The surface this binder covers is rich in lysine and arginine, with tyrosine, threonine and serine set among the positive charges. It belongs to a bacterial Rrf2 family transcriptional regulator and is formed by helices and the loops beside them.

Target sequence: MRLSTKSRYGTRMLIDIAENYHDGPVSVAEIASRTGISEKYMEKLIRRLKRAGLVLSKRGPKGGHILAKPAGHITVGDVVRALEDWVVLKGCSAGKDACDTCARQNSCPTKIVWEQANAAMFQTLDAYTLQSLLKPGL

The starting design is an 86-residue helical minibinder: GDDDDDDEDEDILMIEAIALEKMRLAMARYPGASREELIDAALRMFREEGPDFEDLIRRRGMSLEDLARLAKRHIREALEELLRAQ

The two are predicted to dock like this:
Amino acid sequence: MRLSTKSRYGTRMLIDIAENYHDGPVSVAEIASRTGISEKYMEKLIRRLKRAGLVLSKRGPKGGHILAKPAGHITVGDVVRALEDWVVLKGCSAGKDACDTCARQNSCPTKIVWEQANAAMFQTLDAYTLQSLLKPGL
Amino acid sequence: GDDDDDDEDEDILMIEAIALEKMRLAMARYPGASREELIDAALRMFREEGPDFEDLIRRRGMSLEDLARLAKRHIREALEELLRAQ
Repeated sequence: MRLSTKSRYGTRMLIDIAENYHDGPVSVAEIASRTGISEKYMEKLIRRLKRAGLVLSKRGPKGGHILAKPAGHITVGDVVRALEDWVVLKGCSAGKDACDTCARQNSCPTKIVWEQANAAMFQTLDAYTLQSLLKPGL
Repeated sequence: GDDDDDDEDEDILMIEAIALEKMRLAMARYPGASREELIDAALRMFREEGPDFEDLIRRRGMSLEDLARLAKRHIREALEELLRAQ
């Protein structure tokens, strides 16, 4: 399993905020200088993270971004759900209608397998908090 | 609730961001390399993103060659921007 670029950048951004909040909210420019992530792209990801309730923004000259919850309460799974459009299970592999239109959706053994695979993926991703990804002793 | 335009813009910004990241890595890893050597190194690193680009290709209906051309354009632009900043 690989984290996509969105999830990789989003996780790095949130870790940077968590490590640097001692001086107040963290600006996009500060995150960019430390991580090398494009400011323009980061602004797009920040909008998604705010919509998902993971980041808050403060305005003004001392403004910037802070985590909306403690780093120990934000999981990698939370970041993936906030940033990845594909996390919703697709329909059958034929690429046609979603399971919602299938007459067998409540008893379909293939649907059960995909739901269990998705749950197993997030069981793993949700086992890692942002706090667990910070350097020891920080 | 965004338009298709916002989704397409975000994908382009993602490609630009990765191109910038890989060019910075190439410049740091290969000091003294020519422009073409840096572009080739950054493009190789860009291709190593793998699964992200397979999903992007499928979603947008572009060929691998189209993605490679787009990536190379942004990589070259990143080099010029980073050289101007020095």

All structures and outcomes here come from prediction, and none has been measured.

The binder's first helix lays L13, M14 and A17 against target Y41, while its glutamates pair with basic side chains nearby. Its second helix meets the target's N-terminal end, around R2 and T5. Each mutant is compared with the parent, meaning the best design so far. Residues belong to the binder unless marked as the target's.

We begin on the second helix with E49->Q/D52->H. In the parent, E49 forms a salt bridge with target R8, while D52 rests on target S4 and T5 and hydrogen-bonds to the threonine's backbone and side chain. This mutant is predicted to bind more loosely than the parent. Q49 has no steady partner, and H52 lies against target R2 instead. Both carboxylates are gone, which probably suits this basic patch poorly, though we cannot separate their effects.

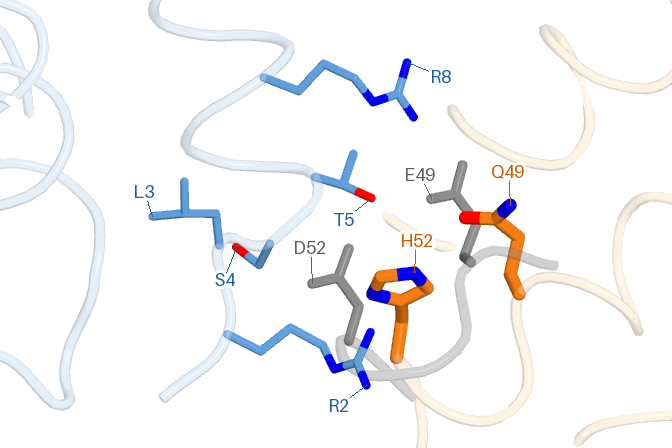
E49->Q/D52->H beside target R2, T5 and R8, with old side chains in gray, new ones in orange and target residues in blue. Only one of the repeated predictions is pictured each time, with dashes for its possible hydrogen bonds; the description keeps to bonds found in a majority of the models.

E10->I/M14->I/E48->K alters both contacting helices. E10 lies against target K44 and pairs with target R48, M14 touches target T5 and Y41, and the backbone of E48 hydrogen-bonds to target R2. The predicted outcome is a large loss of binding. The binder cannot be placed reliably, so there are no new contacts to read. Removing acids and adding a lysine plausibly weakens attraction to a positive surface.

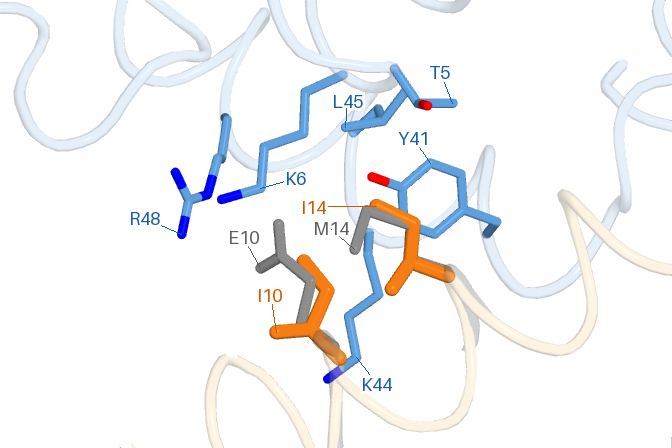
E10->I and M14->I near target T5, Y41, K44 and R48.

In M14->W/I18->V/L25->Q, the swaps fall on M14, which touches target T5 and Y41, on I18, which also meets target T5, and on L25, which has no steady contact. The prediction leaves this binder holding the target less tightly. W14 hydrogen-bonds to target T5 and lies against target K6 and Y41, but V18 only grazes the surface. The salt bridges from E21 to target R12 and from E49 to target R8 disappear, as does a hydrogen bond from D52 to target T5. These losses may outweigh the local gain, and no single swap can be blamed.

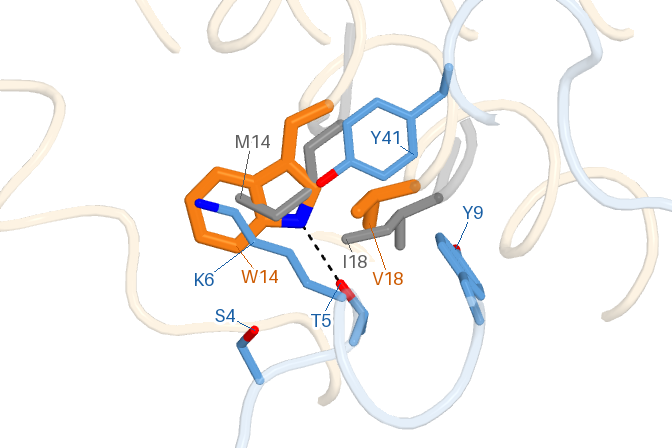
M14->W and I18->V with target T5, K6, Y9 and Y41.

E10->W/I18->Y puts aromatic rings where E10 meets target K44 and R48 and where I18 meets target T5. The binder bearing them is modelled to engage the target far less tightly than the parent does. W10 spreads over target K6, Y41, K44, L45 and R48 but cannot form a salt bridge, and Y18 makes only glancing contact. Broader contact apparently does not make up for a lost charge pair, a poorly fitting ring, or both.

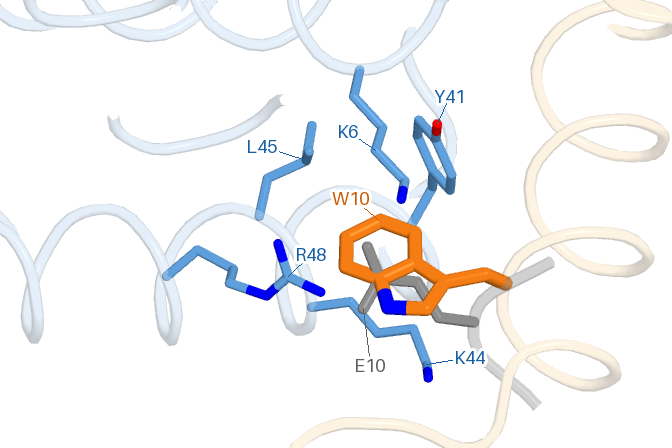
E10->W among target K6, Y41, K44, L45 and R48.

Consider next E10->D/M14->S/D52->N. The old residues supply the salt bridge to target R48, packing against target Y41 and the hydrogen bonds to target T5, respectively. Computationally, this mutant compares very unfavorably with the parent, and no dependable complex emerges. A shorter acid, a smaller nonpolar surface and a missing charge could each contribute.

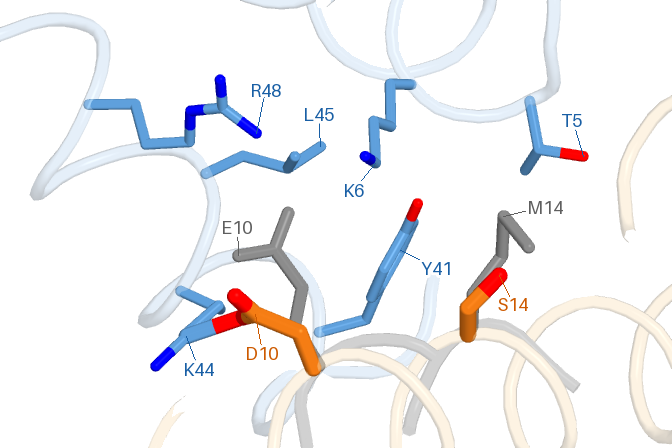
E10->D and M14->S beside target T5, Y41, K44 and R48.

M14->I/A17->N/D52->Q changes M14 and A17, both resting on target Y41, along with the aspartate bonded to target T5. Predicted binding is much looser than the parent's. Again the binder finds no convincing placement. Asparagine may be too large and polar for the space alanine occupies, but either companion swap could be responsible.

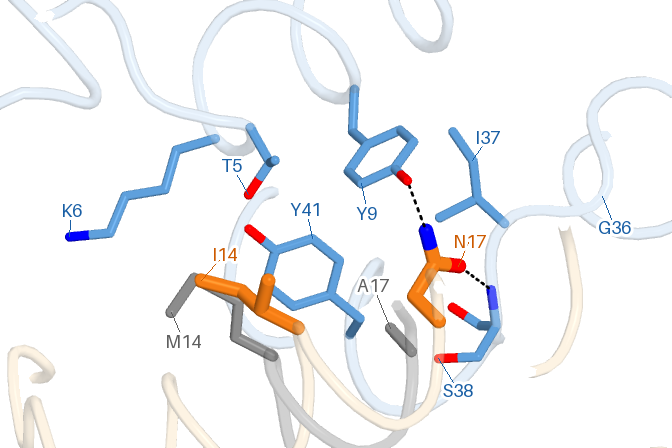
M14->I and A17->N near target T5, Y9, S38 and Y41.

I18->V/G50->A trims the side chain touching target T5 and adds a methyl group at G50, which has no steady target contact. The computed outcome is a gain in binding, and this mutant becomes the parent. V18 still meets target T5, M14 now reaches target K6 as well, and A50 stays off the target. Alanine favors a helix more than glycine does, so it may steady the segment carrying E49 and D52, although the pair must share the credit.

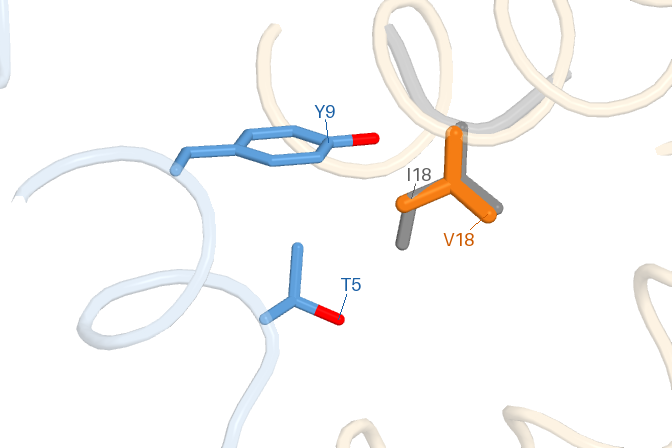
I18->V with target T5 and Y9.

In this parent, M14 touches target T5, K6 and Y41, and L20 touches target S38. M14->I/L20->M is expected to leave the binder holding less tightly. I14 no longer reaches target K6, and M20 has no steady contact. Both swaps preserve hydrophobic character, so the likely issue is shape: isoleucine, for instance, branches near the backbone and has less reach than methionine.

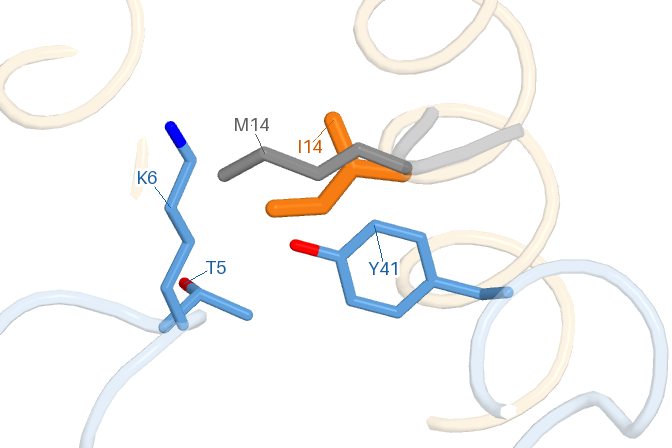
M14->I beside target T5, K6 and Y41.

D7->Q/D9->E/L70->E takes us to the periphery. D7 brushes target R48, D9 brushes target K44, and L70, on the third helix, has no steady contact. The binder bearing these swaps is predicted to engage the target more tightly, and all three are carried forward. E9 now lies along target K44 and forms a salt bridge with it, while Q7 and E70 add no contact. Glutamate's extra methylene is the most visible explanation, though that swap is not tested alone.

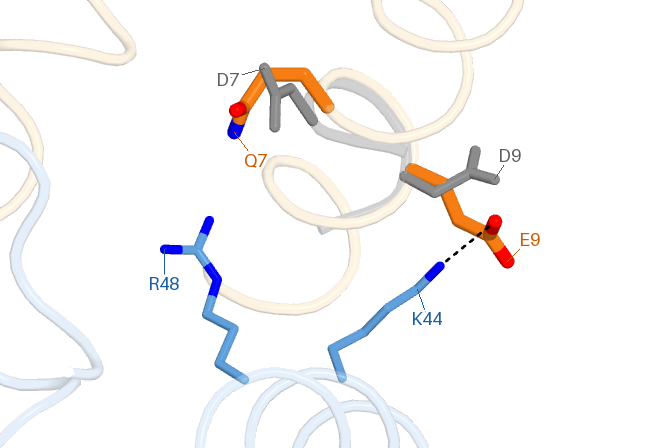
D7->Q and D9->E near target K44 and R48.

L13->Y/D52->L replaces the leucine lying among target K40, Y41 and K44, and the aspartate that bonds to target T5 and, in this parent, pairs with target R2. In the computation, it binds far less favorably than the parent. Y13 keeps the same neighbors, whereas L52 merely rests against target R2 and S4. Suspicion falls on position 52, because a hydrocarbon side chain can neither accept hydrogen bonds nor balance an arginine's charge.

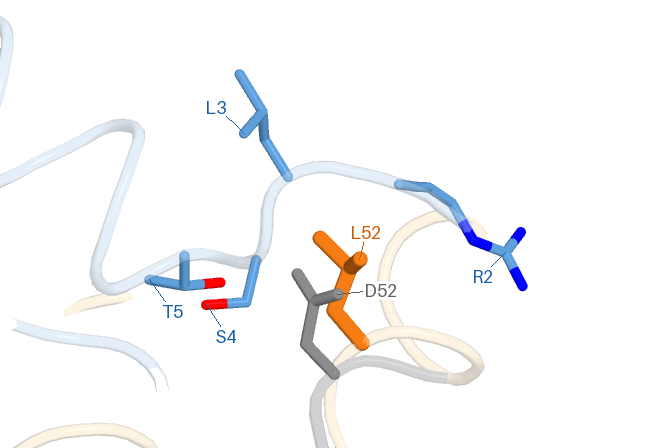
D52->L with target R2, S4 and T5.

M14->W now comes by itself, replacing the methionine that touches target T5, K6 and Y41. The predicted result is tighter binding, and the mutant becomes the parent. W14 covers target S4, K6 and Y41 and hydrogen-bonds to target T5. Nearby, V18 and E49 settle against target T5, though E49 gives up polar contacts with target R2 and T5. The indole probably suits this site by offering a broad face together with a hydrogen bond donor. The same swap appeared in the unfavorable M14->W/I18->V/L25->Q, so a combined result on one parent need not hold for each swap on another.

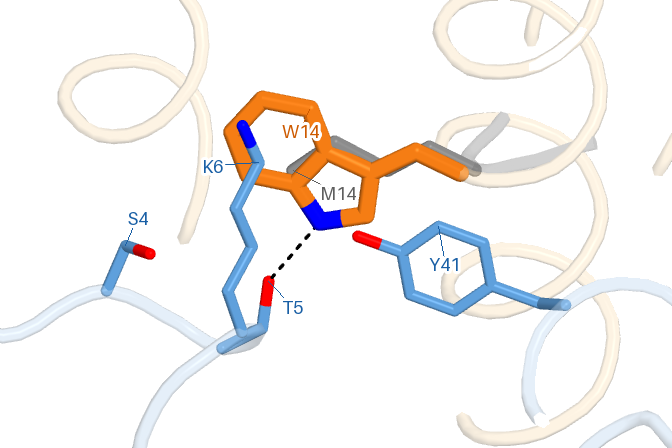
M14->W among target S4, T5, K6 and Y41.

L25->N/I39->V changes a residue on each of the first two helices, neither in steady contact with the target. The modelled outcome is no real change in binding, and the parent stays. The new side chains also remain off the interface, which probably explains the tolerance.

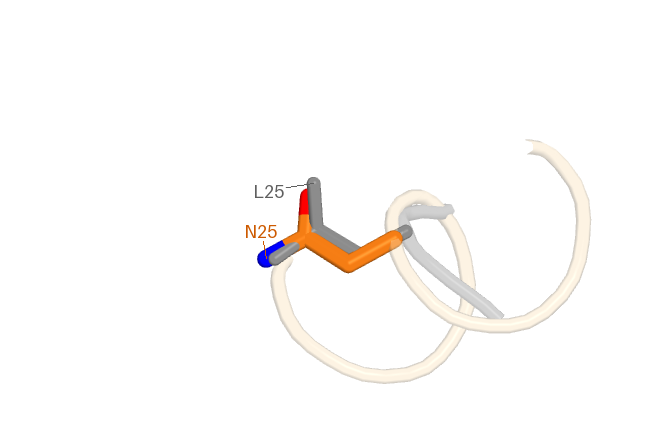
L25->N, with no target residue close enough to be drawn.

With E10->Q/P51->E/D52->E we return to the interface, where E10 pairs with target R48, P51 leans on target R2, and D52 bonds to target R2 and T5. By prediction, these swaps leave the binder attached less tightly. Q10 still touches target K44 but loses the salt bridge, and E51 hardly reaches target R2. E52 keeps the hydrogen bonds to target T5 without pairing with target R2, and E21 loses target R12. Net charge is unchanged, which suggests that the placement of each carboxylate matters.

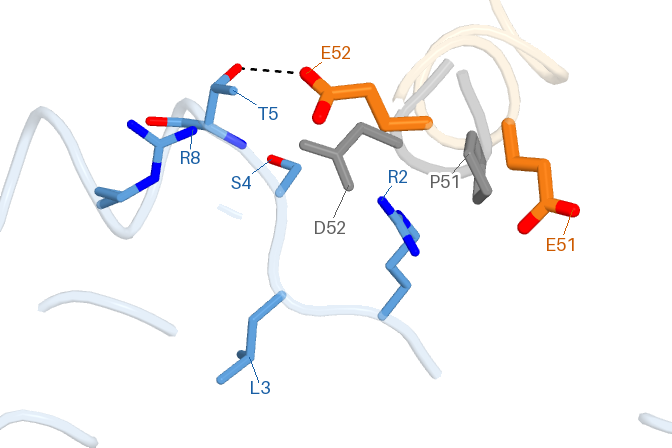
P51->E and D52->E beside target R2, S4, T5 and R8.

D5->E/L13->A/K72->R combines conservative swaps at noncontacting positions with truncation of L13, which lies against target K40, Y41 and K44. This binder is expected to engage the target less tightly than the parent does. A13 still touches target K40 and Y41 but not K44. E9 also stops packing against that lysine, and E21 loses its bridge to target R12. Leucine's bulk probably helps seat the helix against the long nonpolar stem of the lysine.

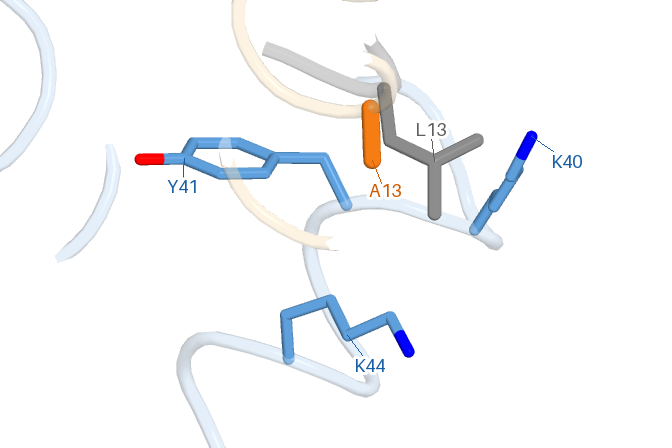
L13->A with target K40, Y41 and K44.

P51->S alone replaces the proline leaning on target R2. Computationally, the mutant binds comparably to the parent, which is retained. S51 only skims the arginine, so this packing contact seems to contribute little.

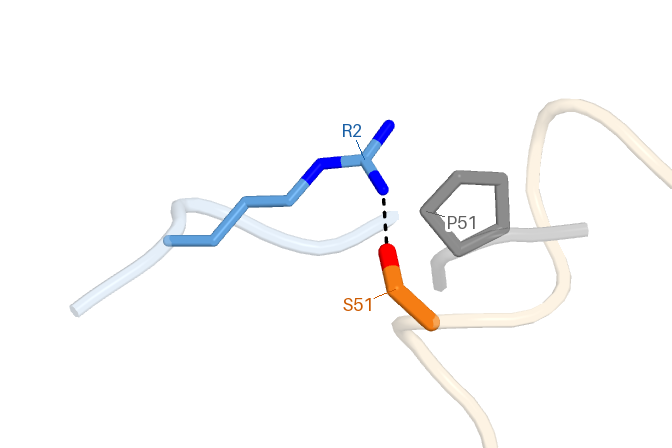
P51->S beside target R2.

V18->H puts a polar ring where valine sits against target T5 and Y9. The prediction is a far looser complex than the parent's. H18 makes only faint contact with target T5, R8 and Y9, while target T5 loses its packing with E49 and a hydrogen bond from D52. This single swap ties the effect to position 18. A compact nonpolar side chain here probably lets both helices close around the threonine, which also fits the earlier result with tyrosine.

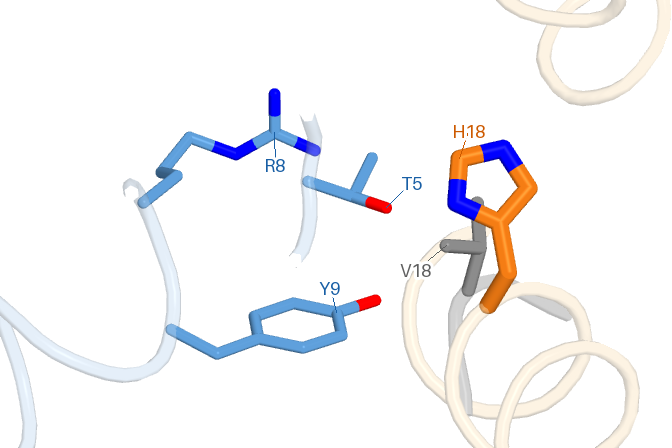
V18->H near target T5, R8 and Y9.

L13->A/E49->H/I57->R again shortens the leucine lying on target K40, Y41 and K44. It also replaces E49, which touches target T5 and pairs with target R8, and I57, which has no steady contact. The computed outcome is a large loss of binding. The losses at target K44 and R12 recur, H49 touches target T5 without bridging to target R8, and D52 loses a hydrogen bond to target T5. The drop exceeds that of the earlier alanine mutant, perhaps because both helices are now disturbed and the binder is less negative.

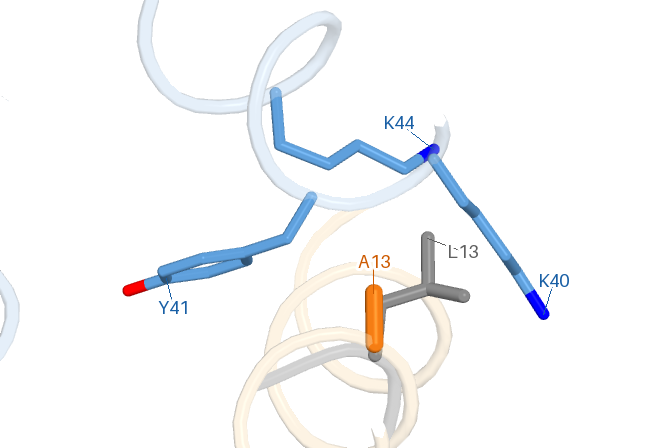
L13->A shown against target K40, Y41 and K44.

R24->S/P51->M replaces the arginine that rests on target G36 and hydrogen-bonds to its backbone, along with the proline beside target R2. These swaps are predicted to leave the binder holding less tightly. S24 has no steady contact, M51 scarcely meets target R2, and E49 no longer packs against target T5. Since serine at position 51 is tolerated, losing the long reach of R24 is the likelier cause, though methionine may carry its own cost.

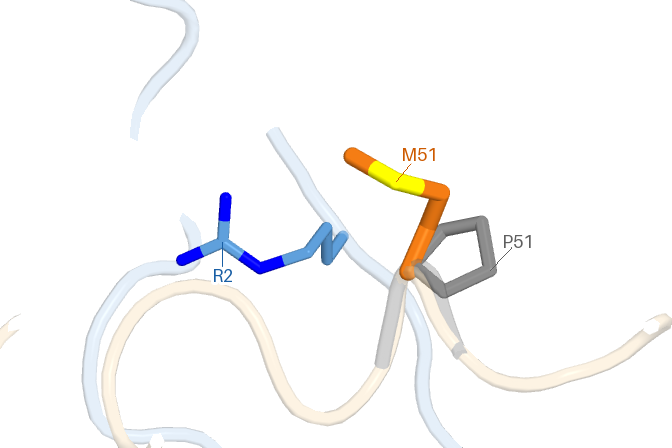
P51->M beside target R2.

The best design overall is the parent carrying D7->Q/D9->E/M14->W/I18->V/G50->A/L70->E. Its interface is confidently modelled, and it is predicted to bind far better than the starting design.

Final sequence: GDDDDDQEEEDILWIEAVALEKMRLAMARYPGASREELIDAALRMFREEAPDFEDLIRRRGMSLEDLAREAKRHIREALEELLRAQ

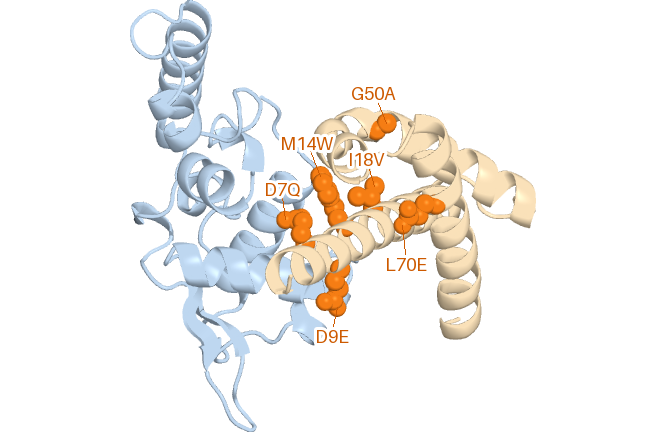
The final complex, with the target in pale blue, the binder in pale orange and the side chains that differ from the start as orange spheres.

For this target, the predictions favor a closely fitted, largely nonpolar center on the binder's first helix. That means leucine at 13 against target K40, Y41 and K44, tryptophan at 14 spanning target S4, K6 and Y41 while bonding to target T5, and a compact aliphatic residue such as valine at 18. Alanine at 17 and leucine at 20 complete this face, though neither is tested alone.

Around that center, they favor acids long enough to reach their partners: E9 for target K44, E10 for target R48, E21 for target R12 and E49 for target R8. Aspartate at 52 serves both target R2 and T5, and arginine at 24 reaches the backbone of target G36. Positions 25, 39 and 51 show some tolerance. The clearest thing to avoid is a bulky polar ring at 18. On the weaker evidence of combined swaps, the predictions also argue against shrinking 13 or 24, placing isoleucine or serine at 14, and replacing the acids at 10, 49 and 52.